The target is a cold shock domain-containing protein from Bradyrhizobium. The site addressed here, with an antibody Fv, consists of a short helix and the loops around it.

Target sequence: MSEPVPSFNNRAPNMYTGKIKMWDSDRGFGFIKRDDGGPDAFAHIKHLSAVFRPESGPTVAFDLVIDERNGRERADAIRLA

Starting Fv: VH: QVQLQESGPGLVKPSETLSLTCTVSGFSISRADWHWVRQAPGKGLEWLGVIDRAGQPGYNTPFTSRLTISVDTSKNQFSLKLSSVTAADTAVYYCARAPGRAFDHWGQGTLVTVSS VL: EIVLTQSPDFQSVTPKEKVTITCRASQSVDKMLHWYQQKPDQSPKLLIKHASDLESGIPSRFSGSGSGTDFTLTINSLEAEDAATYYCQQLLILPSTFGQGTKLEIK

Modelled complex:
Amino acid sequence: MSEPVPSFNNRAPNMYTGKIKMWDSDRGFGFIKRDDGGPDAFAHIKHLSAVFRPESGPTVAFDLVIDERNGRERADAIRLA
Amino acid sequence: QVQLQESGPGLVKPSETLSLTCTVSGFSISRADWHWVRQAPGKGLEWLGVIDRAGQPGYNTPFTSRLTISVDTSKNQFSLKLSSVTAADTAVYYCARAPGRAFDHWGQGTLVTVSS
Amino acid sequence: EIVLTQSPDFQSVTPKEKVTITCRASQSVDKMLHWYQQKPDQSPKLLIKHASDLESGIPSRFSGSGSGTDFTLTINSLEAEDAATYYCQQLLILPSTFGQGTKLEIK
């Protein structure tokens, strides 16, 4: 049985999933423990969907993008999975 | 560049459904969260609701029973339907983009008048 | 629901003055407090995001500060074009809320 198409009827290539851990509310960021076993992904509040409170625990879907300042990967388009 | 434009009827009769569409250009609608905000004449801004990049909506409490926000990714549009309108729903309606919780782009606004 | 209360509601100001507008939240919004400018018959325009981050293209005479419940928008050396209504907005949690607005007029 194939998985349903995402609710936007749109699939992002290279979509990743994981669980938010270590959310720092004073600094507005945290990390995502990736389901694929890769290095933790940096997650900033400005890339988080507004429908959920930023905190440790939620399972999220996200894209990996290159942070132009340092050339490292970070999470983008972070939303509930 | 990113532009948002509201469209829909400017006059709606009481008890009917107000329906608006926001057309987004220069940016994929699947990459951000999208909001509706309104402003009654001479009044402040009132948040109505959001649809996030996964299609999950969130509505302001007074509107949960009569507001629907939806998205059409093939047209790069999102929409608002507000049922059972009264004169209190007369306002300028804005759509807005929020990639990270601040509304960095707004449509020009469209006045909707509820009158018999 | 998080209530945002702005002060003052209205202020008549002279060009070149420093102007301070406050926004108080009924509970902590961390740094998820944003400021908008709205001129008559125009859409709101984002000035400051995340309490203190100046939006691209906004003049440096605008600044924001605060965290938690108490926030300030400052306009250093007011210009005539700054006559507008200013709103704070929080989006830490839904429903998002706005302050009631602060109208600035030029004397």
């Amino acid at each position: 049985m194939s998985e349903p198409v995402p609710s936007f009827n749109n699939r992002a290539p290279n979509m990743y999933t994981g669980k938010i851990k270590m959310w720092d509310s004073d600094r507005g960021f945290g990390f995502i423990k990736r389901d694929d076993g890769g290095p933790d992904a940096f997650a900033h509040i400005k890339h988080l969907s507004a429908v959920f409170r930023p905190e440790s625990g939620p399972t999220v879907a996200f894209d990996l993008v290159i942070d132009e300042r340092n050339g490292r990967e970070r999470a983008d388009a972070i939303r509930l999975a | 560049q990113v532009q948002l434009q509201e469209s829909g009827p400017g006059l709606v009769k009481p008890s009917e459904t107000l329906s608006l569409t926001c057309t987004v250009s220069g940016f994929s609608i699947s990459r951000a969260d999208w909001h509706w905000v309104r402003q009654a004449p001479g009044k402040g801004l009132e948040w109505l609701g959001v649809i996030d990049r996964a299609g999950q909506p969130g509505y302001n409490t007074p509107f949960t029973s009569r507001l629907t926000i939806s998205v059409d990714t093939s047209k790069n549009q999102f929409s608002l339907k507000l049922s059972s309108v009264t004169a209190a729903d007369t306002a300028v309606y804005y759509c807005a983009r929020a990639p990270g919780r601040a509304f960095d782009h707004w449509g020009q606004g469209t006045l909707v008048t509820v009158s018999s | 629901e998080i209530v945002l209360t702005q002060s003052p509601d209205f202020q008549s100001v002279t060009p070149k003055e420093k102007v301070t507008i406050t926004c108080r939240a009924s509970q902590s919004v961390d740094k998820m407090l944003h400021w908008y400018q709205q001129k008559p018959d125009q859409s709101p325009k984002l000035l400051i995001k995340h309490a203190s981050d100046l939006e691209s293209g906004i003049p440096s005479r605008f600044s924001g500060s605060g965290s938690g419940t108490d926030f300030t928008l400052t306009i250093n050396s007011l210009e005539a074009e700054d006559a507008a209504t200013y709103y704070c907005q929080q989006l830490l949690i839904l429903p998002s809320t706005f302050g009631q607005g602060t109208k600035l007029e030029i004397k």

All structures and binding effects below come from computation rather than experiment, and may be mistaken. Antibody residues carry H: for the heavy chain or L: for the light chain, and target residues have no prefix. Numbering is sequential along each chain.

## Mutant 1

With H:D33Y + H:D52Y, predicted affinity is far lower than at the start. Originally, H:D33 in CDR-H1 hydrogen-bonds to the backbone of A50, while H:D52 in CDR-H2 bonds to S49 and rests against V51. The mutant has no reliable pose, possibly because two large rings crowd a loop that short polar side chains fit. The starting Fv remains the working design.

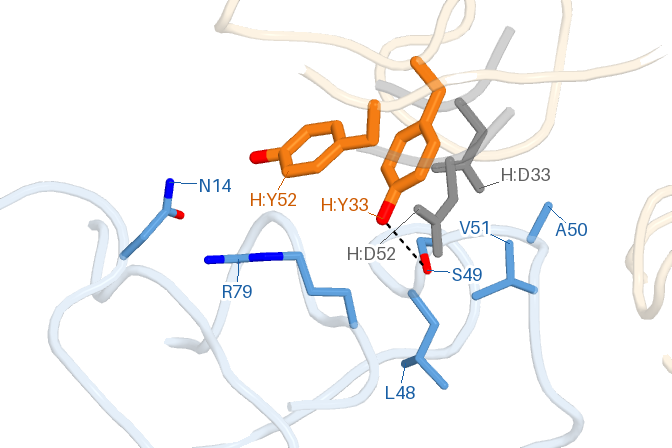
H:D33Y + H:D52Y near S49, A50 and V51, with old side chains gray, new ones orange and target residues blue. The close-ups each come from a single predicted structure, whose polar contacts are dashed; the text follows the consensus of the predictions, so the two can differ.

## Mutant 2

H:S30Y + H:R101F ranks far worse than the working design and cannot be placed with confidence. H:S30 in CDR-H1 has no consistent target contact to lose. H:R101 in CDR-H3, however, lies against I45, A50 and P54 and hydrogen-bonds to the backbone of S49 and F52. A phenylalanine side chain cannot donate such bonds, making it the likelier culprit.

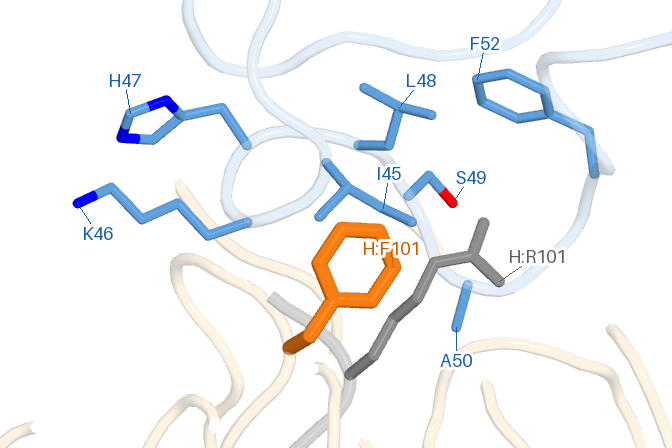
H:R101F beside I45 through A50 and F52.

## Mutant 3

Computed binding goes down sharply with H:R53Q + H:R101G, and no dependable pose emerges. In the working design, H:R53 in CDR-H2 bonds to the backbone of H47 and contacts A77. Glutamine is shorter and uncharged, while glycine removes the H:R101 side chain altogether. Either mutation could contribute.

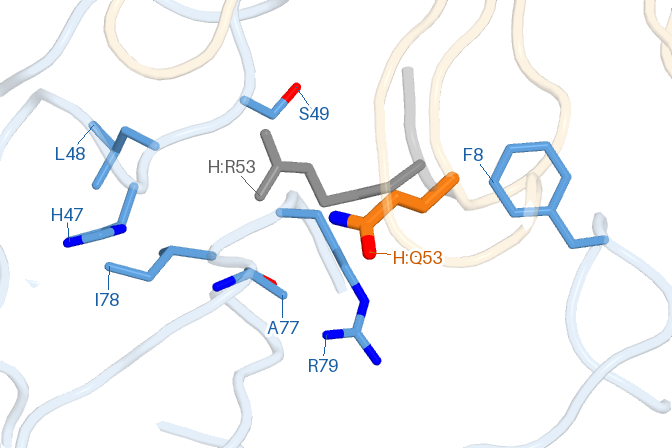
H:R53Q near H47, A77 and R79, with the mutant overlaid on the earlier design's pose.

## Mutant 4

L:L91D is computed to be unfavorable. The CDR-L3 leucine sits against A50, whereas aspartate only grazes it, and a charged group is probably a poor partner for alanine's methyl. The pose shifts, bringing H:R101 and L:M32 against K46 and giving H:R101 a bond to the L48 backbone. In exchange, the salt bridge from H:R31 to D76 is lost, along with the bonds from H:D33 and H:R53 to the target backbone.

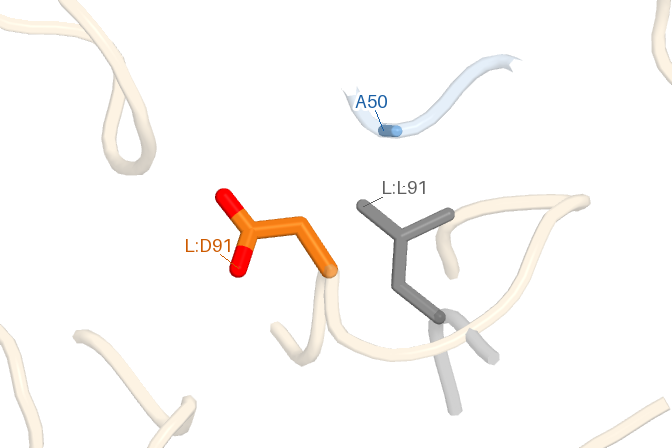
L:L91D next to A50.

## Mutant 5

H:G55H leaves predicted affinity about the same. This CDR-H2 glycine only brushes F8, and histidine finds no lasting partner. Elsewhere, L:L94 gains contact with A50, while H:D52 loses V51 and H:R53 loses its bond to H47. The position seems peripheral, and the working design keeps its glycine.

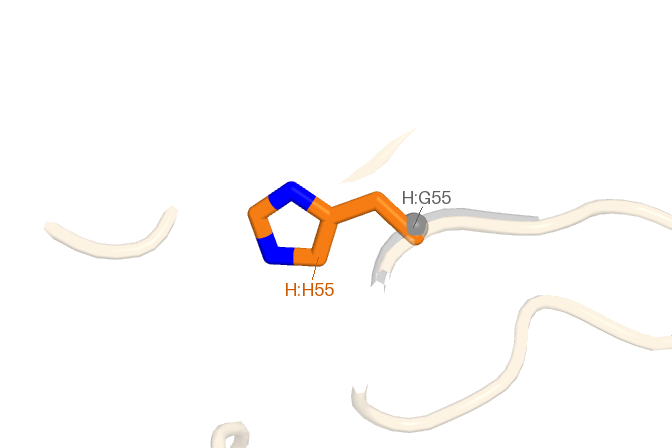
H:G55H, with the old binder overlaid on the new pose and no target residue near enough to draw.

## Mutant 6

By the model, H:R101W + L:L92D is much less likely to bind, and its placement is uncertain. Tryptophan is bulky and offers fewer hydrogen-bond donors than the arginine that holds the target backbone. In CDR-L3, aspartate replaces a leucine lying against the target's R53 and P54. Any attraction to R53 apparently cannot make up for the combined losses.

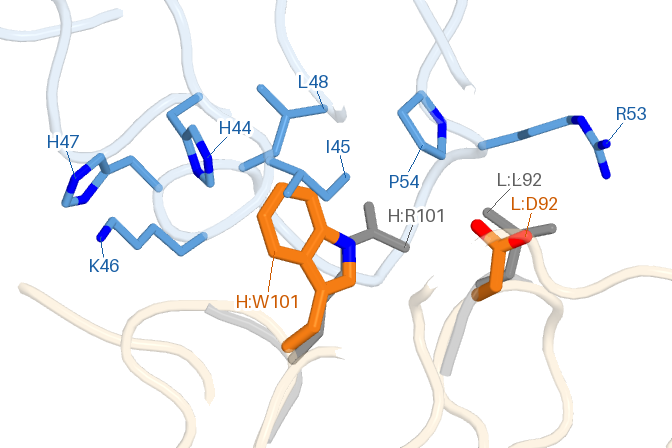
H:R101W + L:L92D near I45, K46, R53 and P54, with the mutant overlaid on the earlier design's pose.

## Mutant 7

The single mutation H:A54D ranks far worse. The CDR-H2 alanine rests against R79, so aspartate might seem well placed for a salt bridge, yet no trustworthy pose results. One reading is that this spot suits a small nonpolar group, and a carboxylate cannot reach a geometry that repays the cost of shedding its water.

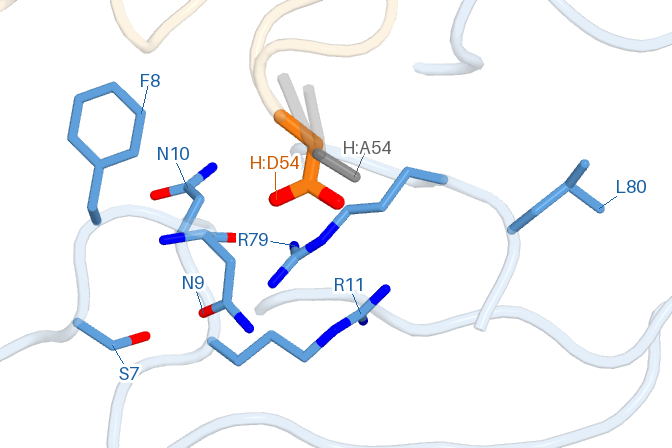
H:A54D near F8, R11, R79 and L80.

## Mutant 8

H:A54Y gives lower predicted affinity, though the drop is smaller than with aspartate. Tyrosine can stack on arginine, but the pose is too uncertain to show anything replacing alanine's contact with R79. Together, the two substitutions suggest little tolerance for either negative charge or bulk here.

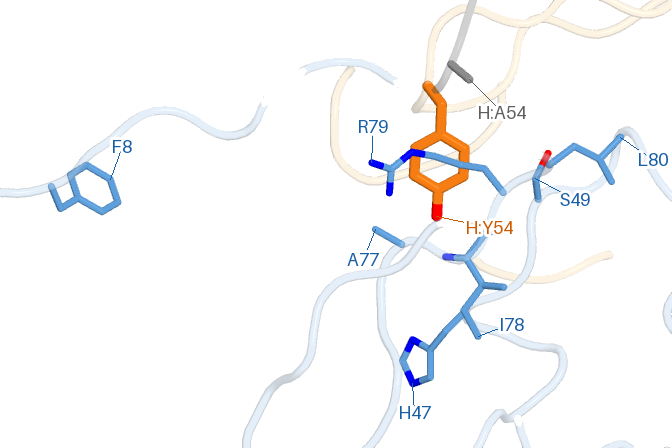
H:A54Y near F8, A77 and R79.

## Mutant 9

For H:D52S + H:R53Y, computed binding goes down. Serine keeps the contact with V51 but lacks aspartate's bond to S49, and tyrosine lies against R79 instead of engaging H47 and A77. In the shifted pose, H:D33 bonds to S49, H:R101 trades its backbone bond at F52 for ones at I45 and L48, H:A54 leaves R79, and H:R31 loses D76. The rearrangement appears to compensate only partly, and the starting Fv stays in place.

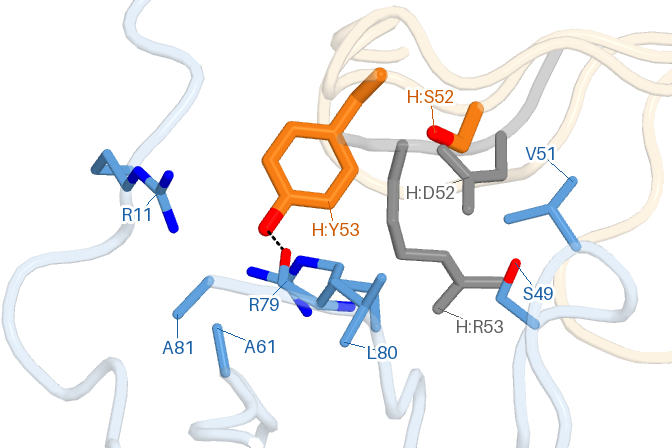
H:D52S + H:R53Y near S49, V51 and R79, with the old binder overlaid on the new pose.

## Mutant 10

Predicted affinity is higher with H:G100E. The CDR-H3 glycine only skims I45 and K46, whereas glutamate reaches H47, lying against it and forming a hydrogen bond. A carboxylate suits a histidine partner, and the positive charge of nearby K46 may help too.

The pose also moves. H:R101 gains contact with K46 and bonds to the backbone of I45 and L48, releasing F52, while H:R31 loses its salt bridge to D76 and H:R53 its bond to H47. Similar rearrangements occur in mutants 4 and 9, so the new H47 interaction is the more plausible source of the gain. This mutant becomes the working design.

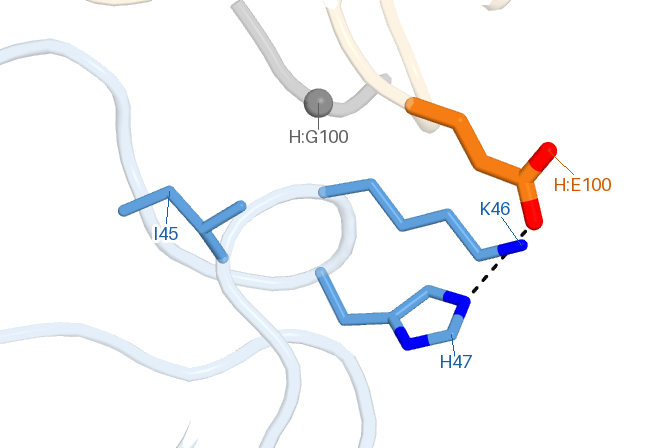
H:G100E beside I45, K46 and H47.

## Mutant 11

Added to the new working design, H:Q56N ranks better and is carried forward. Glutamine in CDR-H2 presses against V51, while the shorter asparagine makes only glancing contact with V51 and L80. H:D33 also loses its bond to the A50 backbone, and H:R53 loses a contact with R79. These losses do not explain the improvement.

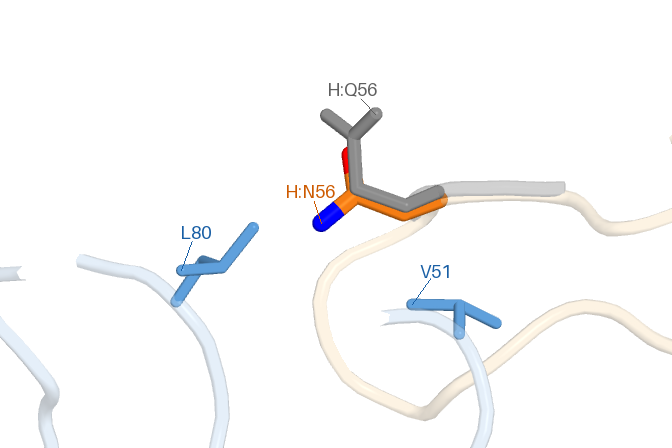
H:Q56N near V51 and L80.

## Mutant 12

H:D52M + H:A54G is computed to be strongly unfavorable, with no settled pose. Methionine is a poor substitute for the carboxylate that bonds to S49. Glycine removes the methyl that meets R79 and may loosen CDR-H2. The effects cannot be separated, but both readings agree with earlier mutants at these positions.

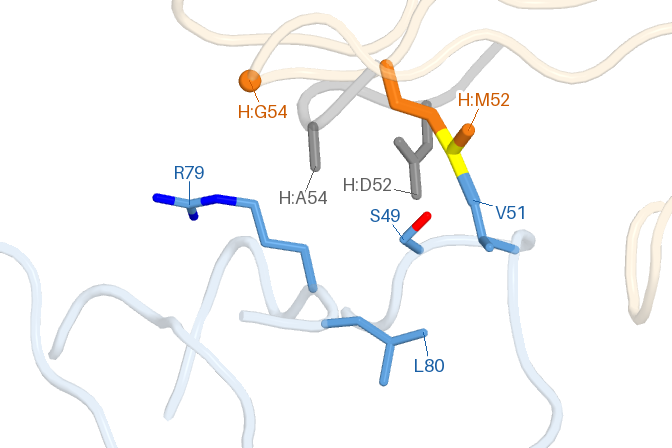
H:D52M + H:A54G near S49, V51, R79 and L80.

## Mutant 13

With H:D33S + H:R101M, the model finds binding far less likely and cannot place the Fv reliably. H:D33 now has only marginal contact with S49 and A50, so suspicion falls mainly on the loss of H:R101. Methionine can imitate arginine's nonpolar stem against I45, K46 and A50, but cannot donate its hydrogen bonds to the backbone of I45, L48 and S49.

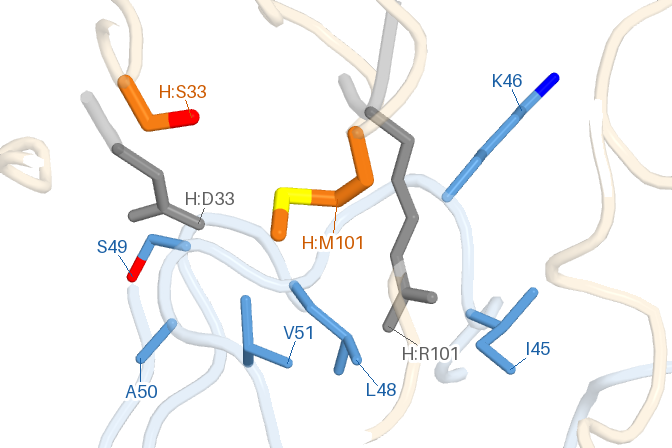
H:D33S + H:R101M near I45, K46 and L48 through V51.

## Mutant 14

Computed binding goes up with H:P99D + L:D30H, and both mutations join the working design. In CDR-H3, proline's faint contact with K46 gives way to an aspartate with no regular partner. In CDR-L1, L:D30 hardly reaches S25, D26 and G28, whereas histidine bonds to the backbone of S25 and D26 and rests against D26. Meanwhile, L:L92 gains contact with I45 and L:H50 loses K46.

The new bonds, and the removal of a negative charge near D26, offer a plausible explanation. Neither mutation is tested alone, however, so the gain belongs to the pair.

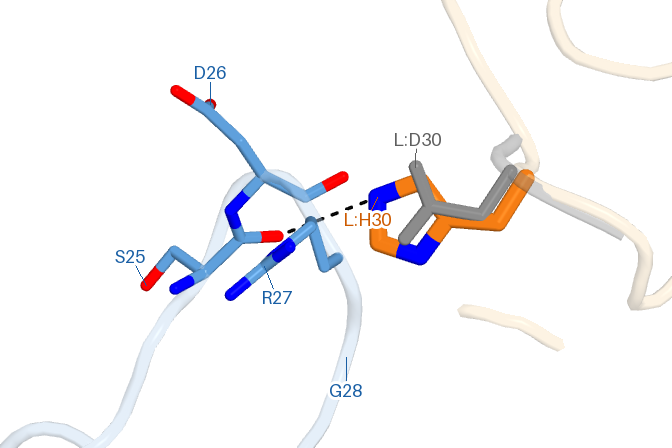
L:D30H beside S25, D26, R27 and G28.

## Mutant 15

H:E100D + H:R101I has much lower predicted affinity and no convincing pose. Aspartate keeps the charge of H:E100 but may be too short to reproduce its contacts with K46 and H47. Isoleucine, branched and nonpolar, cannot replace arginine's bonds to the target backbone, which is probably the greater loss.

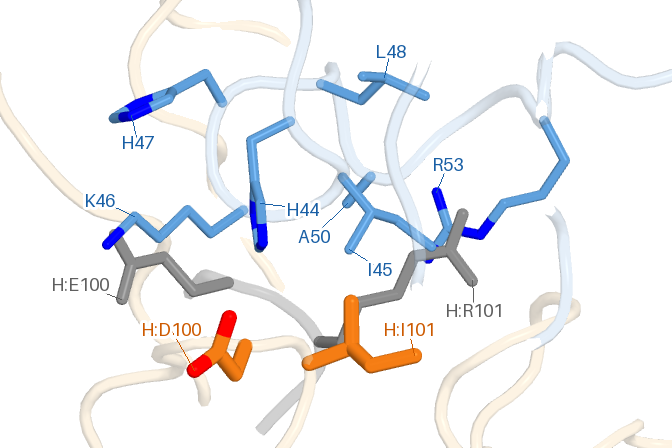
H:E100D + H:R101I near I45, K46, H47, L48 and A50.

## Mutant 16

H:E100G + L:H30L ranks about level with the working design, which is retained. Glycine gives up the bond to H47 and only brushes K46. Leucine gives up the backbone bonds to S25 and D26 and sits loosely beside that loop. The contacts do not explain why this costs so little, and the result cautions against treating either set of hydrogen bonds as essential. Since leucine is also not acidic, avoiding a negative charge near D26 may matter more than having histidine there.

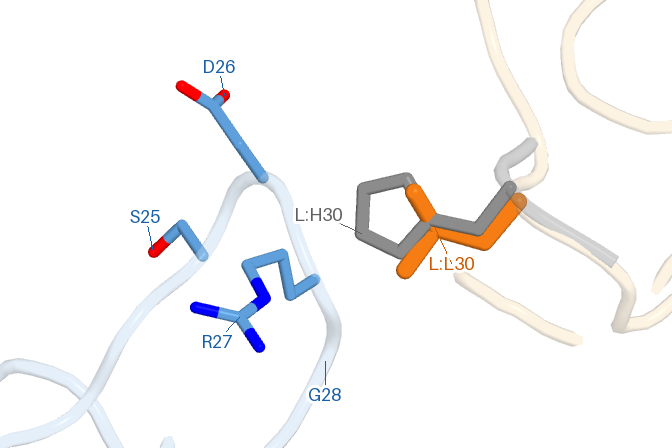
L:H30L beside S25, D26, R27 and G28.

## The final design

The best design overall is mutant 14, which carries H:Q56N + H:P99D + H:G100E + L:D30H. It ranks far better than the start, and its interface is predicted with confidence.

Final Fv: VH: QVQLQESGPGLVKPSETLSLTCTVSGFSISRADWHWVRQAPGKGLEWLGVIDRAGNPGYNTPFTSRLTISVDTSKNQFSLKLSSVTAADTAVYYCARADERAFDHWGQGTLVTVSS VL: EIVLTQSPDFQSVTPKEKVTITCRASQSVHKMLHWYQQKPDQSPKLLIKHASDLESGIPSRFSGSGSGTDFTLTINSLEAEDAATYYCQQLLILPSTFGQGTKLEIK

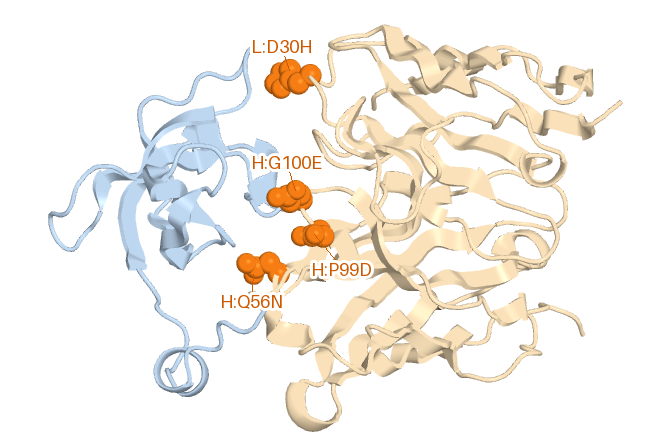
The whole final complex, with the target pale blue, the binder pale orange and side chains that differ from the start as orange spheres.

## What this target wants from a binder

Above all, the predictions favor arginine at H:101, where it lies against I45, K46 and A50 and hydrogen-bonds to the backbone of I45, L48 and S49. Every mutant with an aromatic, aliphatic or glycine replacement ranks far worse, although each carries a second mutation.

In CDR-H2, they favor aspartate at H:52 to bond with S49 and a small alanine at H:54 against R79. Arginine at H:53 contacts A77 and R79, though its contribution is never isolated, and asparagine is preferred to glutamine at H:56. The light chain supplies nonpolar contacts with I45, K46, A50 and V51 through L:M32, L:L91, L:L92 and L:L94, with the most direct evidence for leucine at L:91.

Glutamate at H:100, facing H47, is favored, as is histidine at L:30 together with aspartate at H:99. Still, H:E100 and L:H30 can be jointly replaced with little predicted change. The model argues against acidic side chains at H:54 or L:91, a large ring at H:54, paired tyrosines at H:33 and H:52, and giving up the hydrogen-bond donors at H:101.